Minibinder variants against a NUDIX domain-containing protein

The target is a NUDIX domain-containing protein from Acidimicrobiia.

Target sequence: MTPPLRIRRAARALLLDSDDRVLLVRFEFPTATVWATPGGGQEPGEDDEATLRRELREELGLADVDIGPLVWMRRHVVPFLDGSWDGQRDHIYLVRTAPFEPAPMLSWEELRAERLHELRWWTVDELCSVPVTTHFAPRTLPSLLADLIRDGVPETPIETGI

Starting binder sequence: HVKVEMGRNIVHIDAEVDGKKYTIDYFDGLLGIQDENLNELDYEKQYEIVLKLYEELKAEGKFPRLVKFLKSLLGVAEEYIEESR

Co-folded model of the target and the binder:
Amino acid sequence: MTPPLRIRRAARALLLDSDDRVLLVRFEFPTATVWATPGGGQEPGEDDEATLRRELREELGLADVDIGPLVWMRRHVVPFLDGSWDGQRDHIYLVRTAPFEPAPMLSWEELRAERLHELRWWTVDELCSVPVTTHFAPRTLPSLLADLIRDGVPETPIETGI
Amino acid sequence: HVKVEMGRNIVHIDAEVDGKKYTIDYFDGLLGIQDENLNELDYEKQYEIVLKLYEELKAEGKFPRLVKFLKSLLGVAEEYIEESR
Repeated sequence: MTPPLRIRRAARALLLDSDDRVLLVRFEFPTATVWATPGGGQEPGEDDEATLRRELREELGLADVDIGPLVWMRRHVVPFLDGSWDGQRDHIYLVRTAPFEPAPMLSWEELRAERLHELRWWTVDELCSVPVTTHFAPRTLPSLLADLIRDGVPETPIETGI
Repeated sequence: HVKVEMGRNIVHIDAEVDGKKYTIDYFDGLLGIQDENLNELDYEKQYEIVLKLYEELKAEGKFPRLVKFLKSLLGVAEEYIEESR
């Protein structure tokens, strides 16, 4: 039917501290507030590990972490308007860390140009208490995280949906 | 107005459908639509607005990448409807 889809790869972290709080990034749009796992798109020559280490350093100032297993995958086939990609596949890795204060390498002006407005540690209870206008990426992040904390690392990575 | 930013697929559309204005944001798999009174549309209404906009632009024949994008957004909106049960 069509040529193979060009799917952009991204690597992200489910970043948990010793109290099972997750570090999320807030994005603001006219229509919504979205909290998402930190990370980003693969650059030429990178594998997932290289991508994730670069993005965590840039967004959080975080270096020297142990990247754990792949736990979640997201795939969405929605083309980029510049024609570069037909969709994106996110690989989300468990990253456990000691508590730290995020210190992005990028300035806050540079972060806000990419719509990144805030970094925050969340408990599962807090995630489950948000108003209906607060969204997550993955959309079901609160239940996915609760399942992971209760049941441990899944035997195979979970396809999260959007 | 359409903007693609590094690291994420971000699209912002201001549109008029049936004489009413809507703001449509797509962010990396997530879709949000508000009407001109800043009310967030439910998922079925989001599908309706995307469909009407898609059909209007397809009929005009001028913006093939945007038409393809809107067609893909119908799938996103359908998935939201299915998951809302």

Nothing here is measured; every structure and outcome is a prediction.

Step 1 mutates the starting binder, the first parent: glutamate 5 to proline, glycine 7 to glutamine, arginine 65 to tyrosine and glutamate 83 to aspartate. Glu5 grazes the target, Gly7's backbone hydrogen-bonds to target Arg8, Arg65 bonds to the target's Asp82 backbone, and Glu83 pairs with target Arg139. My prediction is that these mutations leave binding about unchanged, so the parent stays. Gln7 and Asp83 preserve the old interactions and Tyr65 settles against target Gly83, which may explain the tie.

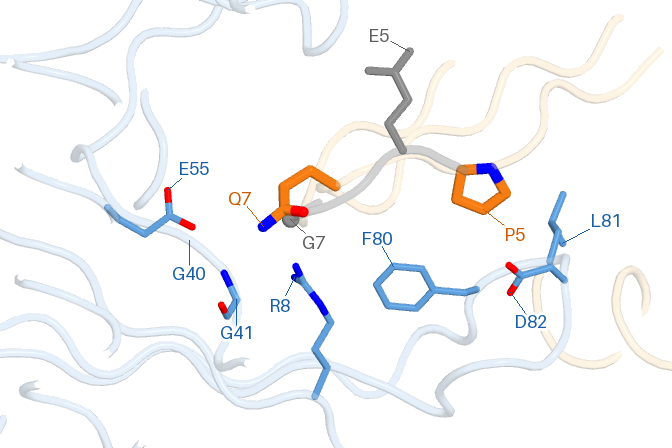
Glycine 7 to glutamine and glutamate 5 to proline, old side chains gray and new orange, with target residues including Arg8, Phe80 and Leu81 in blue. Each close-up shows one of several predicted models, with close polar atoms joined by dashes; the text follows the consensus of the predictions, so the two can differ.

Step 2 changes arginine 65 to threonine and phenylalanine 69 to tyrosine. Arg65 bonds to target Asp82, and Phe69 rests on target Val78 and Leu81. If both are applied, binding is predicted to go down, and the parent is kept. The variant cannot be placed reliably, so contacts offer no explanation. Possibly a hydroxyl suits that hydrophobic patch poorly.

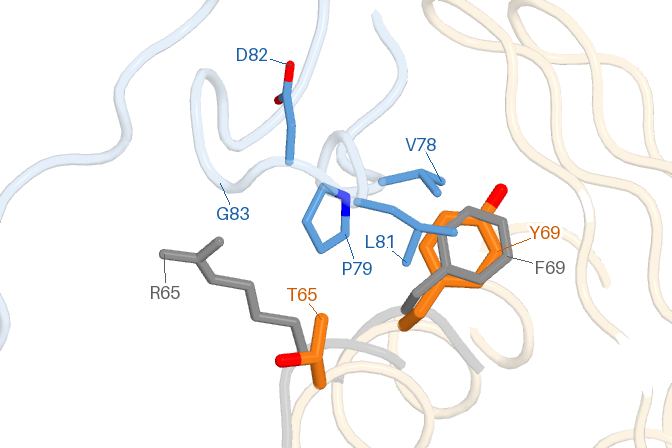
Phenylalanine 69 to tyrosine and arginine 65 to threonine, with target Val78, Leu81 and Asp82.

Step 3 evaluates isoleucine 33 to leucine and tyrosine 80 to leucine. Ile33 brushes target Thr31, while Tyr80 lies against target Arg139. The result is modelled as about as tight a binder as the parent, which stays. Leu80 still meets target Arg139 and also reaches Ile162, suggesting that this packing needs no ring.

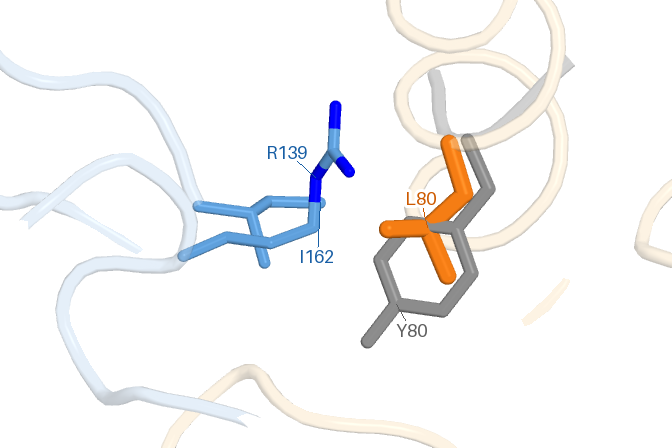
Tyrosine 80 to leucine, with target Arg139 and Ile162.

Step 4 changes isoleucine 10 to tryptophan, on the second strand, where Ile10 touches target Arg115. For this binder, the mutation is predicted to help binding, and the variant becomes the parent. Trp10 keeps that contact, adds target Phe29 and hydrogen-bonds to target Glu114. The broad indole probably suits a site offering both an aromatic ring and an arginine.

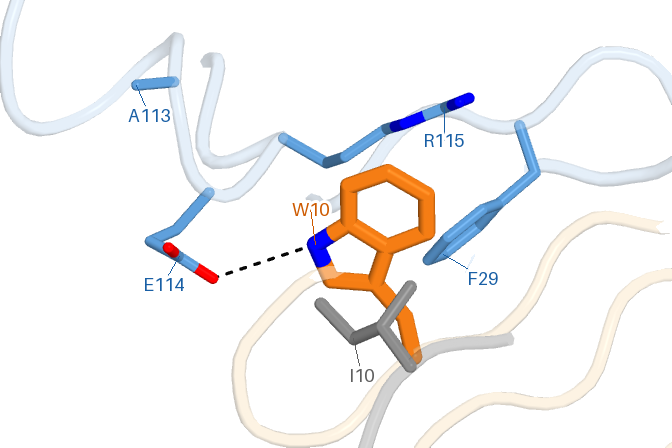
Isoleucine 10 to tryptophan, with target Phe29, Glu114 and Arg115.

Step 5 combines aspartate 25 to tyrosine with serine 72 to valine. Asp25, on the third strand, hydrogen-bonds to the side chain and backbone of target Thr31; Ser72, on the second helix, touches target Val78. Given both mutations, the variant is expected to fall far short of the parent in binding, and is dropped. No dependable bound arrangement emerges. Lost bonds to Thr31 or crowding near Val78 could be responsible.

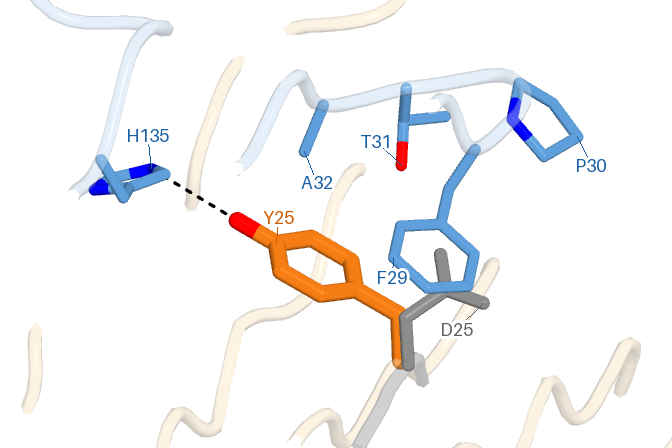
Aspartate 25 to tyrosine, with target Phe29, Thr31 and Ala32.

Step 6 changes serine 72 to glycine and valine 76 to leucine. Ser72 sits against target Val78, while Val76, a helical turn along, scarcely reaches target Val78 and Ile162. The calculation suggests much better binding, and both mutations enter the parent. Leu76 now packs against both residues as Gly72 draws back. A longer hydrophobic side chain beside a smaller neighbor may seat the helix better, though their contributions cannot be separated.

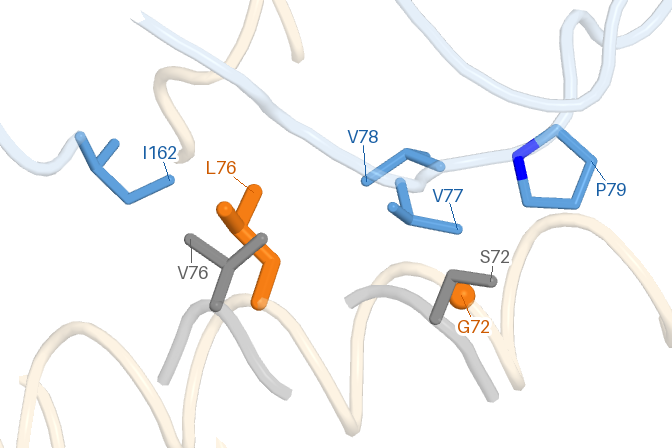
Serine 72 to glycine and valine 76 to leucine, with target Val78, Pro79 and Ile162.

Step 7 changes arginine 65 to lysine, where Arg65 contacts target Asp82 and bonds to its backbone. My prediction is that binding is essentially unchanged, so arginine remains. Lysine makes the same contacts, presumably because it too is a long, positive hydrogen-bond donor.

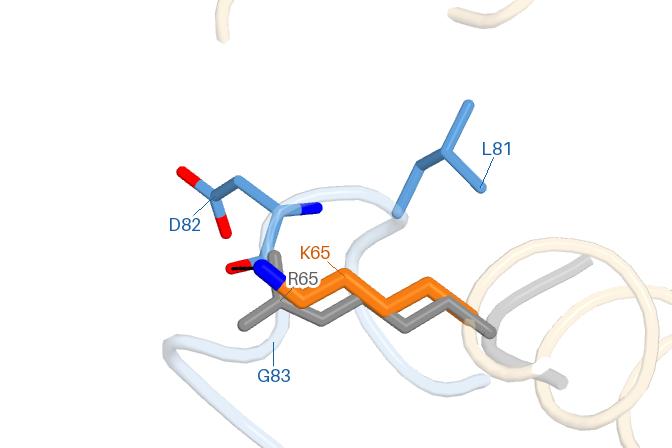
Arginine 65 to lysine, with target Leu81, Asp82 and Gly83.

Step 8 groups aspartate 25 to tyrosine, aspartate 28 to lysine, tyrosine 43 to phenylalanine and arginine 65 to lysine. Asp28, in a loop, forms salt bridges with target Arg12 and Arg74. Asp25, Tyr43 and Arg65 hydrogen-bond to target Thr31, Arg139 and Asp82, respectively. If these are applied, predicted binding goes down sharply, and the parent stands. Lys28 puts positive charge beside target Arg12, and Tyr25 loses the bonds to Thr31. Both are plausible causes, but neither is tested alone.

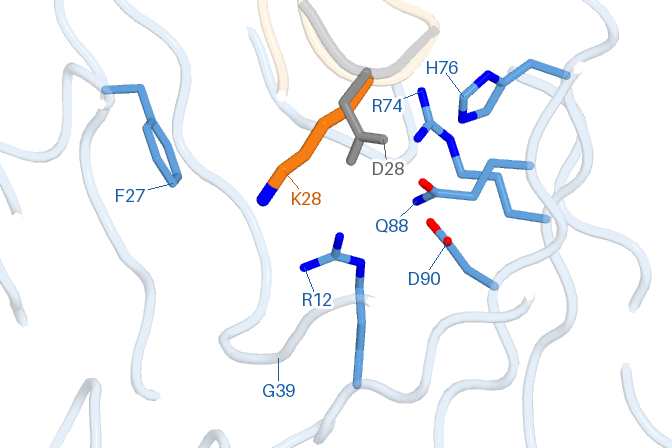
Aspartate 28 to lysine, with target Arg12, Arg74, Gln88 and Asp90.

Step 9 evaluates leucine 30 to phenylalanine and leucine 76 to serine. Leu30, on the fourth strand, contacts target Val34, Ala137 and Arg139; Leu76 covers target Val78 and Ile162. The result is modelled as a looser binder than the parent and is set aside. Phe30 shifts toward target Ala32 and His135, Ser76 hardly reaches its partners, and binder Glu83 loses its salt bridge. Lost hydrophobic packing at 76 or excess bulk at 30 may be the cost.

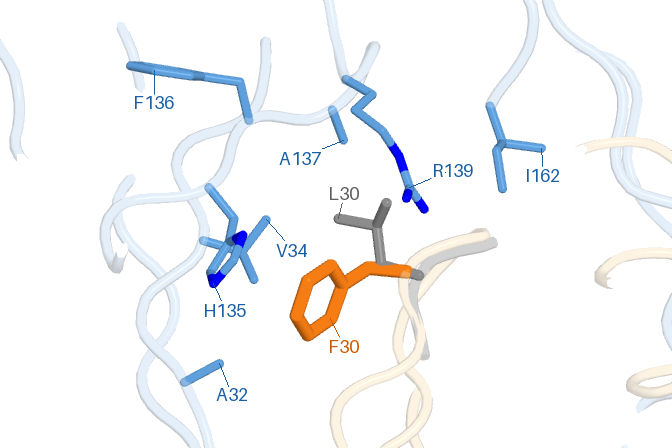
Leucine 30 to phenylalanine, with target Ala32, Val34 and His135.

Step 10 changes methionine 6 to tyrosine, on the first strand, where Met6 leans on target Leu81 and Asp82. For this binder, the mutation is computed to be roughly binding-neutral, and is not kept. Tyr6 touches the same residues, so the ring apparently adds little.

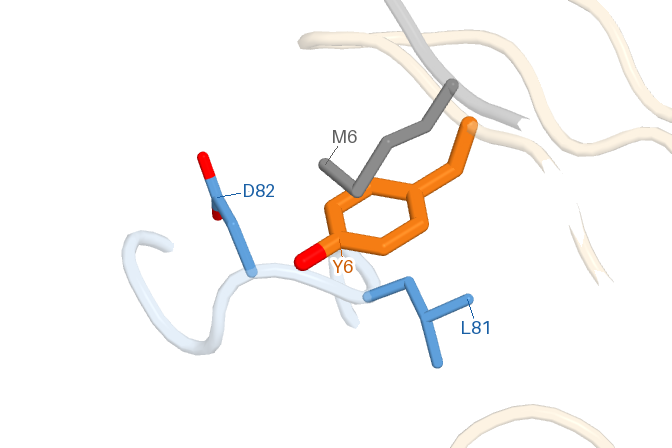
Methionine 6 to tyrosine, with target Leu81 and Asp82.

Step 11 changes phenylalanine 27 to isoleucine. The binder's Phe27 nestles among target Phe27, Phe29 and Val34. Given this mutation, the variant is expected to about equal the parent in binding, and phenylalanine stays. Ile27 loses target Val34 but retains both aromatic partners, which seems to be enough.

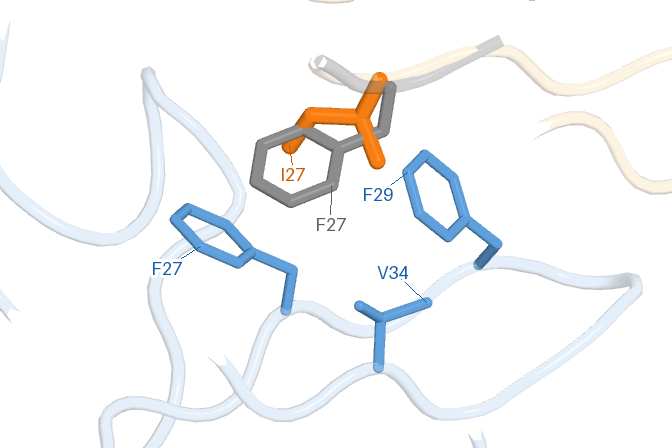
Binder phenylalanine 27 to isoleucine, with target Phe27, Phe29 and Val34.

Step 12 changes tyrosine 43 to proline, in the first helix. Tyr43 lies against target Arg139 and hydrogen-bonds to it. Modelling suggests much the same binding, so the parent is retained. Pro43 has no lasting contact with the target, implying that the tyrosine's interactions are dispensable.

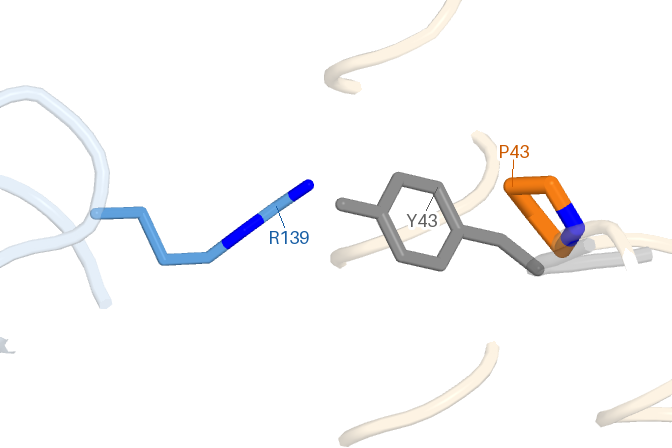
Tyrosine 43 to proline, with target Arg139.

Step 13 changes leucine 30 to valine, where Leu30 meets target Val34, Ala137 and Arg139. My prediction is that this strengthens binding, and it is carried forward. Val30 contacts target Val34 and His135, and the backbone of binder Gly32 gains a hydrogen bond to target Thr31, although binder Tyr43 loses its hold on target Arg139. The compact, strand-favoring valine may let this strand fit more closely.

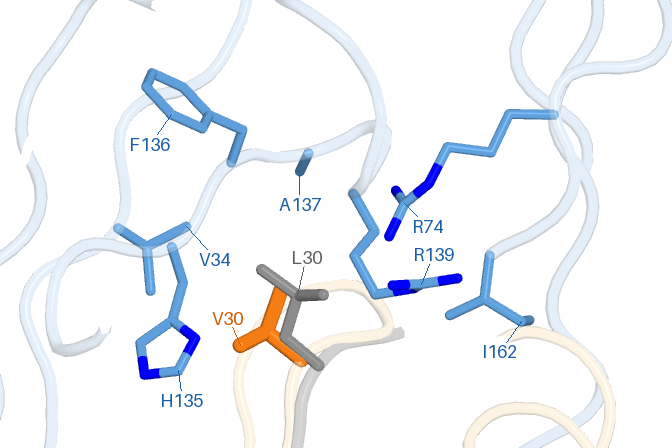
Leucine 30 to valine, with target Val34, His135 and Ala137.

Step 14 brings together methionine 6 to alanine, asparagine 9 to glutamate, glycine 32 to isoleucine and glutamine 34 to arginine. Met6 touches target Leu81 and Asp82, Asn9 skims target Arg8 and Glu114, and Gly32 and Gln34 hydrogen-bond to target Thr31 and Pro30, respectively. If all are applied, predicted binding goes up, giving a new parent. Glu9 forms a salt bridge with target Arg8, Ile32 packs against target Ala32 and His135, and Arg34 bonds to the target's Thr31 backbone. The added charge pairing and packing may outweigh the contact Ala6 gives up, but credit belongs to the group.

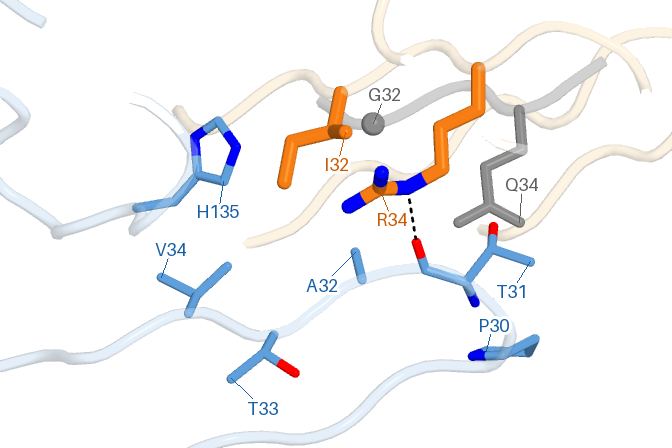
Glycine 32 to isoleucine and glutamine 34 to arginine, with target Thr31, Ala32 and His135.

Step 15 evaluates glutamate 9 to phenylalanine and glycine 72 to phenylalanine. Glu9 pairs with target Arg8, and Gly72 only grazes target Val77, Val78 and Pro79. The result is modelled as a looser binder than the parent, which is kept. Both rings pack against those respective partners, but the salt bridge disappears, as do hydrogen bonds from binder Asp28 to target Gln88 and binder Arg65 to target Asp82. The lost charge, bulk at 72 or both could be to blame.

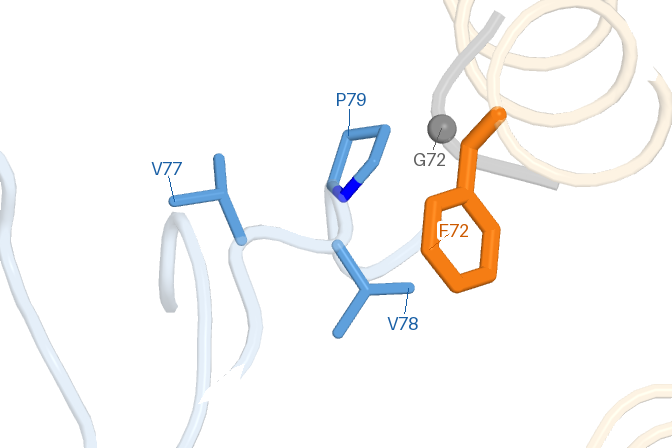
Glycine 72 to phenylalanine, with target Val77, Val78 and Pro79.

The best design overall is the step 14 variant, predicted to bind far better than the start. It carries Ala6, Glu9, Trp10, Val30, Ile32, Arg34, Gly72 and Leu76.

Final binder sequence: HVKVEAGREWVHIDAEVDGKKYTIDYFDGVLIIRDENLNELDYEKQYEIVLKLYEELKAEGKFPRLVKFLKGLLGLAEEYIEESR

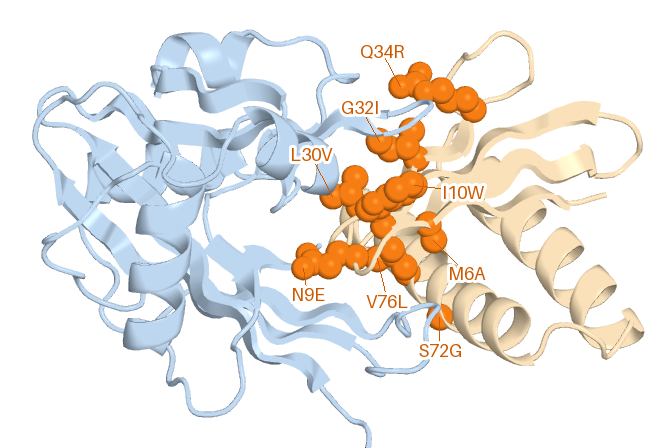
The final complex, target pale blue and binder pale orange, with side chains that differ from the start as orange spheres.

The predictions favor hydrophobic side chains sized to each patch of this target. The clearest cases, each tested alone, are binder Trp10 against target Phe29 and Arg115, and compact Val30 against target Val34. Binder position 27 accepts phenylalanine or isoleucine. Along the second helix, the favored combination is Phe69, Gly72 and Leu76, facing target Val78, Leu81 and Ile162.

Around that packing, the predictions favor acidic binder residues, though the evidence comes from grouped mutations: Asp28 for target Arg12 and Arg74, Asp25 for target Thr31, and Glu9 for target Arg8. Binder Ile32 and Arg34 accompany Glu9 in a favorable group, while positions 6, 43, 65 and 80 tolerate some substitution. The changes to avoid, each seen only alongside others, are positive charge at 28, tyrosine at 25 or 69, phenylalanine at 9 or 30, bulk at 72 and a small polar residue at 76.